Shaping a nanobody to a heavy-metal-associated domain

The target is a heavy-metal-associated domain-containing protein from Gemmatimonadota, and the sequence may represent just one domain of it. The site mixes acidic and nonpolar side chains across a helix, a strand and loops, which poses a chemical problem. Burying nonpolar surface is favorable, but burying a carboxylate is costly unless new partners replace the water it loses. The binder, a 116-residue nanobody, has to manage both at once.

Nothing here is measured in a laboratory: structures and outcomes alike are computed.

Target sequence: MENLTMNISGMTCGHCVSAVAQALKQLEGVQVEQVQVGTATVAYDPSRASPDQIAQAVESAGYEVRPVQLGRAPQSGAER

Starting nanobody: QVQLVESGGGLVRTGGSLRLSCAASGSEISSFNRKWYRQAPGLQREWIATIYSNGRTKYASSVEGRFTGSRENEETVYLYLNNLEPEDTAVYYCEVRLVFEGVSYWGQGTQVTVSS

Folding the sequences together gives this model.
């Protein structure tokens, strides 16, 4: 299992969090770790799911996924 | 192997209507969200609509109220162009974007020409 963290635009409330979580729970090989306003973290089996398939589930709920912070170096211990 | 094909363009008079189609083939991406863009000669490509896999839609302000998107199935979406104006003349494209792979797939485009 690998972890994926997604930045998600368009989430404004708790109903948005539930919608994203429900969309992610429909995916085979994906375990939802955390969903909150603006972010989601999942564990996934790379033989059964890909990051872009997971992103599409979130986007089909009506939100926009942005990639994790790429190109930042060195990465400090920023959480959340 | 991802292919997108736009169709349904043509010549229409001001006030007319057209239905554009975007068909996607490819094993895992055919159910992905579809974005519609257009590009008039000499201008930058402009986003105009997103049709989500769950049927939800979003529109640019320049076309909202006149254009309507719908999803026929996982592979095919439509864009209905109503009340067309000469300013809508452009090549219309659809896109599927793979955010984490950092690539976009585009069709060849379909020409829409609106005459006065």

Numbering runs sequentially along each chain and follows no antibody scheme. Mutations are always in the binder, and target residues are marked as such. Each design is made from, and compared with, the template, meaning the best design so far.

At the start, CDR1 lies against target D52, Q53 and Q56, and CDR2 against target E59 and S60. In CDR3, F100 sits among target L4, M6, P51, A55, V65 and P67, while the backbone of residues 99 to 101 hydrogen-bonds to target D52.

Design 1. The variant carries N54S in CDR2 and V99I in CDR3; predicted affinity decreases relative to the template. In the template, N54 hydrogen-bonds to the backbone of target S60, and V99 rests on target R66 and P67. Serine may be too short for the first role, or isoleucine too bulky for the second, but the variant has no reliable pose in which to check. Neither mutation is kept.

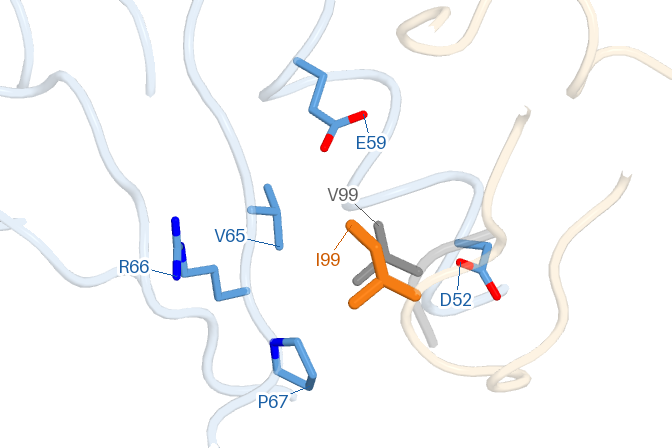
Binder mutation V99I near target D52, R66 and P67, with the old side chain gray, the new one orange and target residues blue. These views use one predicted model apiece and draw its polar contacts as dashes; the text follows the consensus of the predictions, so the two can differ.

Design 2. Consider S31R and F32R in CDR1, with V99P in CDR3. Together they are predicted to help binding. Where S31 had no steady contact, R31 lies against target Q56. F32 covered target D52, Q53 and Q56, whereas R32 forms salt bridges with target D52 and E59, plausibly a better match for an acidic helix. P99 gives up V99's contact with target R66 and rests on target V65 and P67. The pose shifts, so that N33 hydrogen-bonds to target E59 and the backbone of target Y63, and K35 pairs with target E64. All three mutations enter the template.

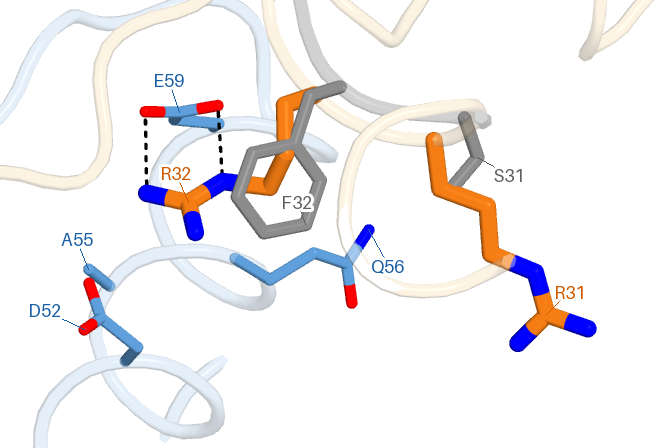
Binder mutations F32R and S31R beside target D52, Q56 and E59, with the old binder laid onto the new pose.

Design 3. With S53A in CDR2 and E101S in CDR3, the modelled binder is likely tighter than the template. Residue 53 touches target E59 both before and after. E101 held a negative charge near target D52; S101 removes it, keeps the backbone hydrogen bond and adds one from its hydroxyl. Relief of repulsion is the likeliest explanation, although the mutations are not separated. As the pose shifts, P99 gains target A55 and R32 loses its salt bridge to target D52. Both mutations are kept.

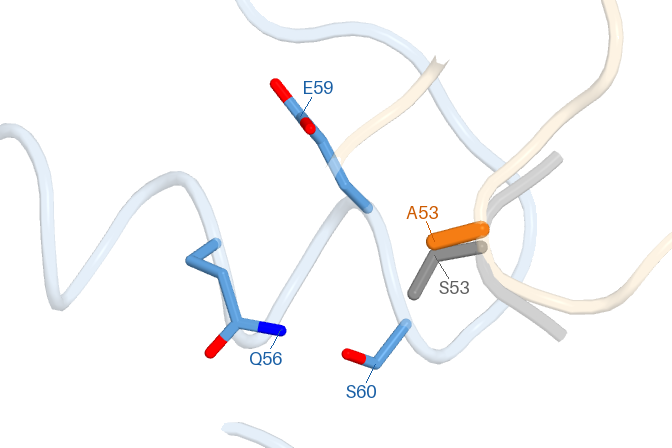
Binder mutation S53A with target Q56, E59 and S60.

Design 4. The combination of E28I in CDR1 with E95F and R97L in CDR3 is predicted to be favorable for binding. R97 only grazed target E59 and V65, while L97 settles on target P67, a natural partner for an aliphatic side chain. P99 gains a backbone-to-backbone hydrogen bond with target V68, and F100 trades target P67 for V68. Residues 28 and 95 have no steady target contact in either form, so the contacts do not reveal their share. All three are carried forward.

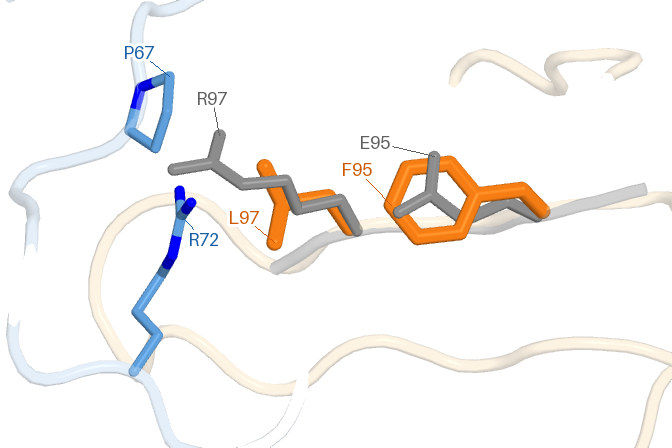
Binder mutations R97L and E95F near target P67 and R72, with the old binder laid onto the new pose.

Design 5. F100W and S104K, both in CDR3, are expected to lower affinity sharply. F100 fills a hydrophobic pocket lined by target L4, M6, P51, A55, V65 and V68. In a shifted pose, W100 keeps its backbone bond to target D52 but touches only target L4, P51 and V68, suggesting that the indole is too large to seat fully. Residue 104 has no steady contact before or after. The template stands.

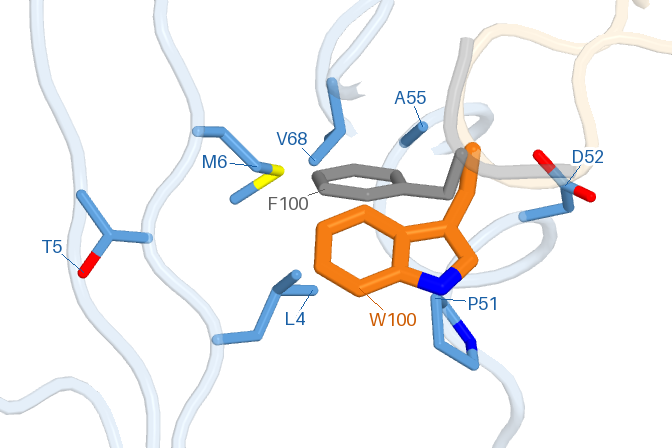
Binder mutation F100W among target L4, M6, P51, A55 and V68.

Design 6. With L97V and L98N in CDR3, the modelled interaction is severely undermined. The shorter V97 no longer reaches target P67. L98 only brushed target D52, and N98 hydrogen-bonds to it, but the pose shifts and both R32 and F100 lose their hydrogen bonds to that residue. New contacts from K35, W47 and T50 to target E79 apparently do not compensate. Both mutations are discarded.

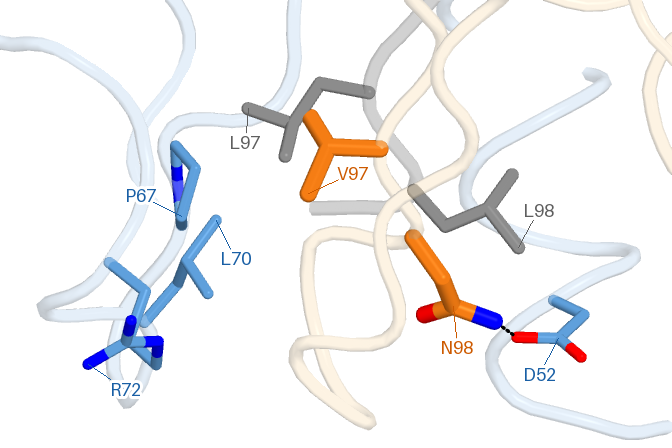
Binder mutations L97V and L98N near target D52, P67, L70 and R72.

Design 7. The variant carries R32H, Y52Q and S101H, one in each CDR; predicted affinity falls far below the template's. The mutations replace the arginine paired with target E59, the ring lying on target G62 and Y63, and the hydroxyl bonded to target D52. Histidine is mostly uncharged at neutral pH, shorter than arginine and bulkier than serine, so it may suit neither role. No dependable pose emerges to test this, and the template is unchanged.

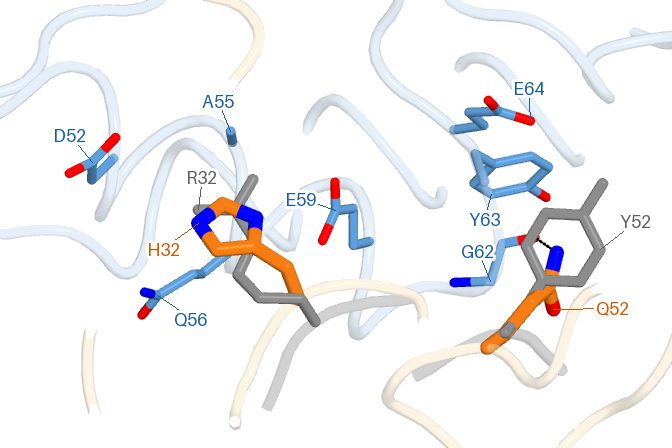
Binder mutations R32H and Y52Q with target D52, Q56, E59, G62 and Y63.

Design 8. Take R31S and R32F, which restore the starting CDR1 residues at these positions, together with L97S in CDR3. They are predicted to hurt binding greatly. S31 still touches target Q56. F32 spreads over target D52, A55, Q56 and E59, but cannot make R32's salt bridge to target E59 or its hydrogen bond to the backbone of target D52. S97 also lets go of target P67. Lost charge pairing and lost nonpolar packing may both contribute. None is retained.

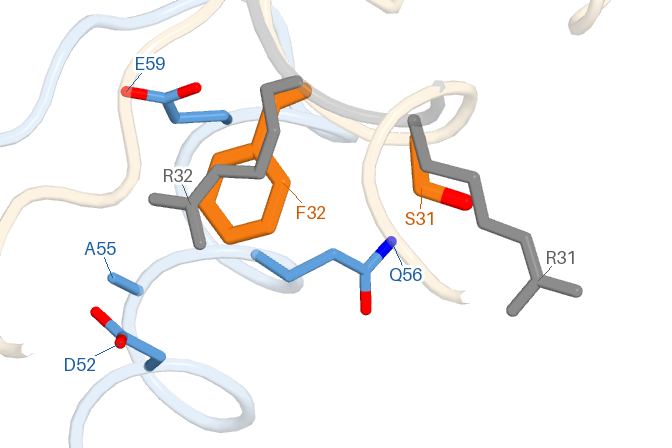
Binder mutations R32F and R31S beside target D52, A55, Q56 and E59.

Design 9. With K35Y in CDR1, R56Q in CDR2 and F100I in CDR3, the modelled binder is likely looser than the template. Y35 reduces the salt bridge with target E64 to a neutral hydrogen bond. The glutamine at 56 only skims target G62, whose backbone the arginine hydrogen-bonded. I100 stays in the pocket but misses target M6, V65 and V68, probably because it lacks the reach of a phenyl ring. Any of these losses could matter, and the template stays.

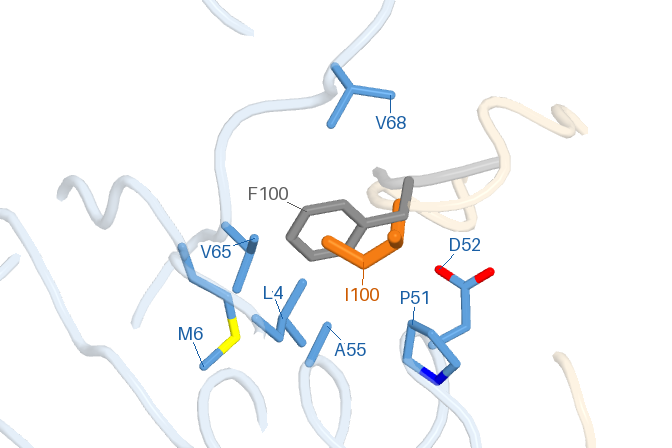
Binder mutation F100I among target L4, M6, P51, A55, V65 and V68.

Design 10. The pair N33S in CDR1 and F100Y in CDR3 is predicted to be strongly unfavorable. S33 keeps the backbone bond to target E59 but loses N33's packing there and its hydrogen bond to the backbone of target Y63. Y100 retains nearly all of F100's neighbors, so its contacts explain little, though a hydroxyl may be costly in such nonpolar surroundings. The pose shifts, with CDR1 gaining contacts along the target helix while Y52 and A53 lose theirs. Neither mutation is adopted.

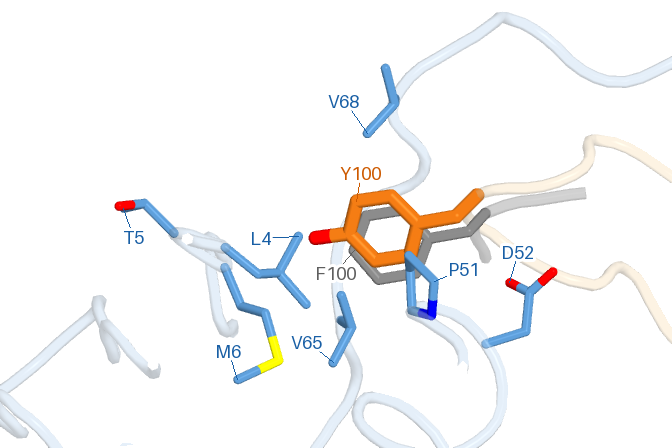
Binder mutation F100Y among target L4, M6, P51, V65 and V68.

Design 11. Y52W in CDR2, with P99F and G102Y in CDR3, is expected to lower affinity steeply. In the template, Y52 covers target G62 and Y63, P99 fits against target A55 and V65, and G102 has no steady contact. All three replacements add bulk, and P99F also removes a backbone constraint beside F100. Crowding or a distorted loop is plausible, but the pose is too uncertain to say. The template is retained.

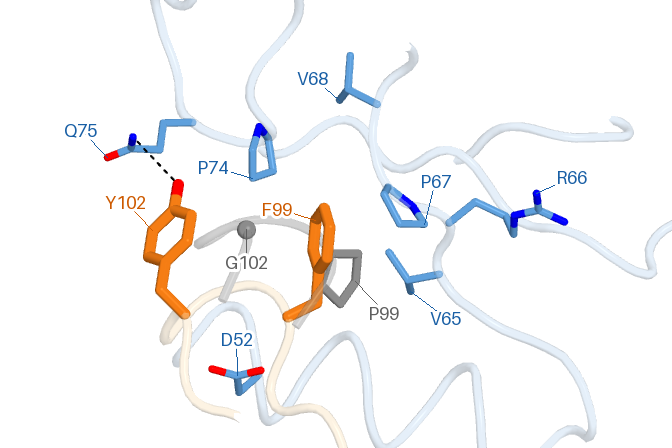
Binder mutations P99F and G102Y near target V65, R66, P67 and V68.

Design 12. With Y52M and N54D in CDR2 and L98G in CDR3, the predicted interaction is badly undermined. M52 replaces the ring on target G62 and Y63 with a flexible chain. D54 introduces a negative charge where N54 lightly touched target residues 59 to 62, including the acidic E59. G98 may loosen CDR3, although L98 itself scarcely met target D52. Without a credible pose these remain conjectures, and the mutations are dropped.

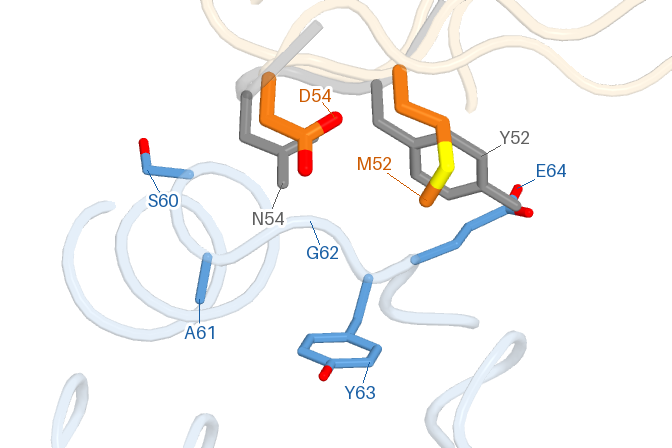
Binder mutations Y52M and N54D along target S60, A61, G62, Y63 and E64.

Design 13. The variant carries R31S in CDR1 and S101T in CDR3; predicted affinity decreases greatly. S31 exchanges R31's packing on target Q56 for a hydrogen bond. T101 loses both of S101's hydrogen bonds to target D52, and R32 and F100 lose theirs to it as well. Threonine's extra methyl group may disrupt this close arrangement, although the loss of R31's positive charge could also count. The template stands.

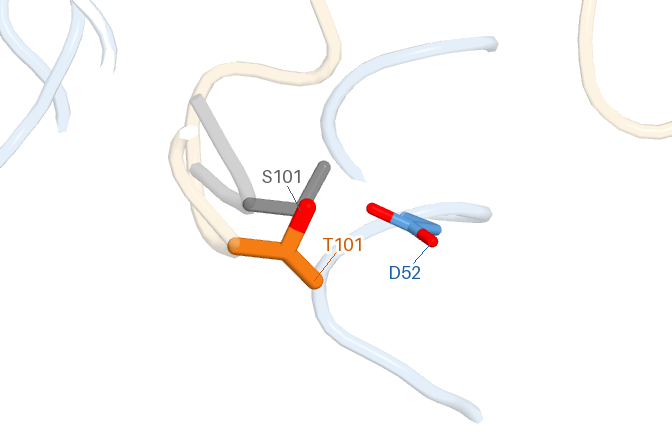
Binder mutation S101T beside target D52.

Design 14. Consider Y52T in CDR2 and G102L in CDR3. They are predicted to help binding. L102 adds nonpolar contact with target P67 and V68, where glycine had no side chain to offer. T52 gives up target Y63 but still touches target G62, and its smaller size may let CDR2 settle: N54 now hydrogen-bonds to the backbone of target A61, and R56 rests on target G62. Framework residue W47 also meets target E79, while F100 stops packing against target D52. Both mutations join the template, with the credit undivided.

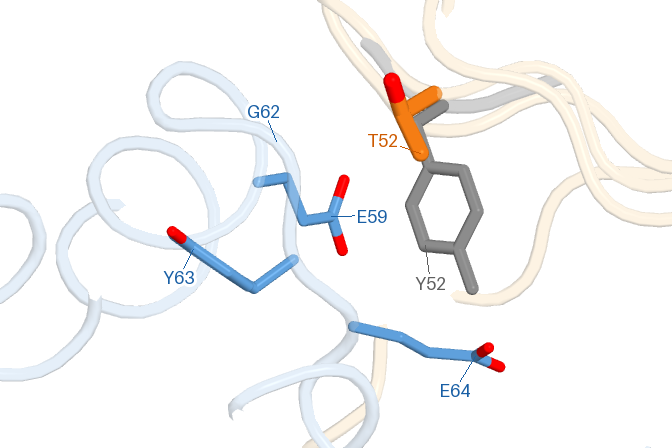
Binder mutation Y52T with target E59, G62, Y63 and E64.

Design 15. With N33F in CDR1 and T50D and T52S in CDR2, the modelled binder is likely looser than the template. F33 lies across target E59, G62, Y63 and E64, but cannot make N33's hydrogen bond to the backbone of target Y63. T50 had no steady contact, whereas D50 brings a like charge close to target E64. S52 still touches target G62, though R56 no longer does. Broader packing seems not to repay the lost bond and added repulsion. None is kept.

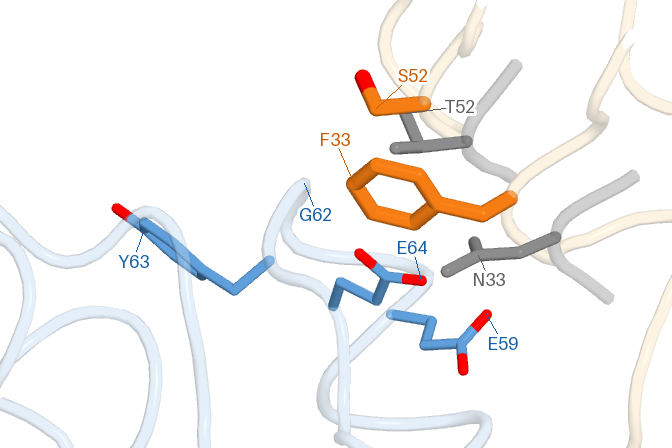
Binder mutations N33F and T52S with target E59, G62, Y63 and E64.

Design 16. R32G and N33R in CDR1, with T50D in CDR2, are predicted to be highly unfavorable. G32 gives up the salt bridge to target E59 and hardly touches the helix. R33 forms a salt bridge with target E64, but K35 loses its own, and the bond from residue 33 to target Y63 disappears. D50 makes no steady contact here. Moving the arginine one position along thus appears to duplicate K35's role while vacating R32's. The template is unchanged.

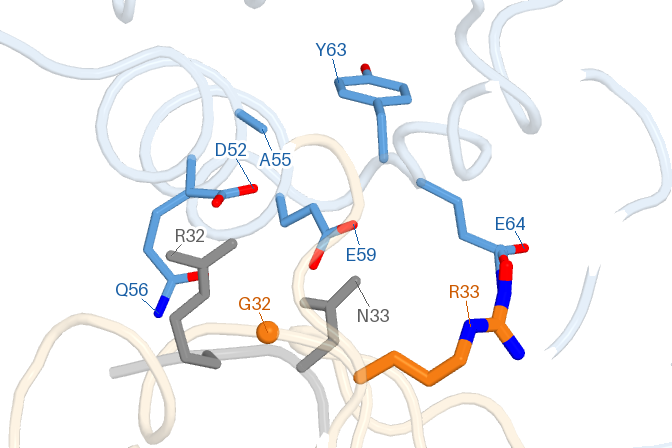
Binder mutations N33R and R32G near target D52, Q56, E59, Y63 and E64.

Design 17. R32V in CDR1, with P99H and S101H in CDR3, is expected to lower affinity drastically. Valine cannot pair with target E59 as R32 does. The histidines replace the proline fitted against target A55 and V65 and the serine bonded to target D52. The model finds no convincing pose, so the loss cannot be apportioned, and all three are discarded.

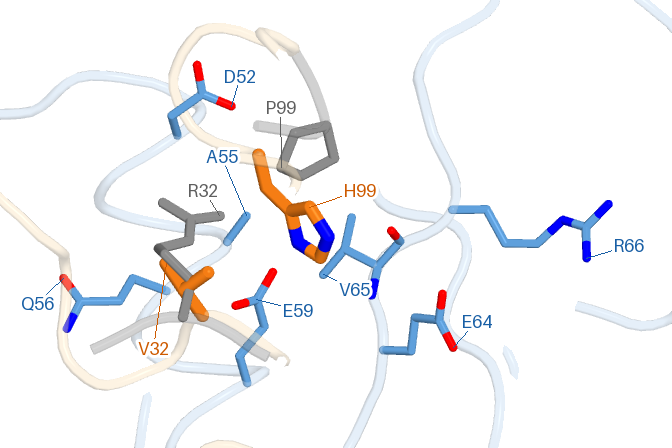
Binder mutations P99H and R32V near target D52, A55, E59 and V65, with the variant laid onto the template's pose.

The best overall is design 14, which carries E28I, S31R, F32R, Y52T, S53A, E95F, R97L, V99P, E101S and G102L. It is predicted to bind far better than the starting nanobody, and its interface is modelled with confidence.

Final nanobody: QVQLVESGGGLVRTGGSLRLSCAASGSIISRRNRKWYRQAPGLQREWIATITANGRTKYASSVEGRFTGSRENEETVYLYLNNLEPEDTAVYYCFVLLPFSLVSYWGQGTQVTVSS

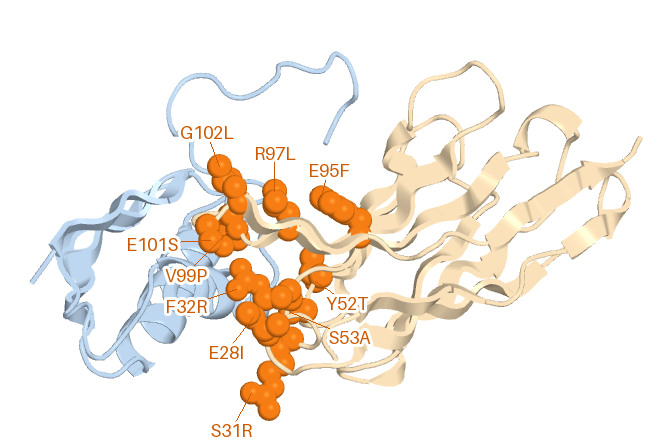
The whole final complex, with the target pale blue, the binder pale orange and side chains that differ from the start as orange spheres.

Because every design changes several residues, preferences at single positions are inferences. The predictions favor a nonpolar CDR3 anchor: phenylalanine at 100 for the pocket around target L4, M6, P51, A55, V65 and V68, proline at 99 against target A55 and V65, and leucines at 97 and 102 on target P67. They also favor a specific partner for each nearby acid: serine at 101 and the adjacent backbone for target D52, arginine at 32 for target E59, and lysine at 35 for target E64. Asparagines at 33 and 54 suit the exposed backbone of target Y63 and A61, with a compact threonine at 52 against target G62.

The predictions argue against placing acidic side chains near the target's carboxylates, removing the positive charges at 31, 32 or 35, shortening residue 97, or enlarging residues 99 and 101. At 100, designs with a larger, smaller or more polar side chain all fare worse. Above all, the favored designs preserve the filled pocket and the hydrogen bonds around target D52 together.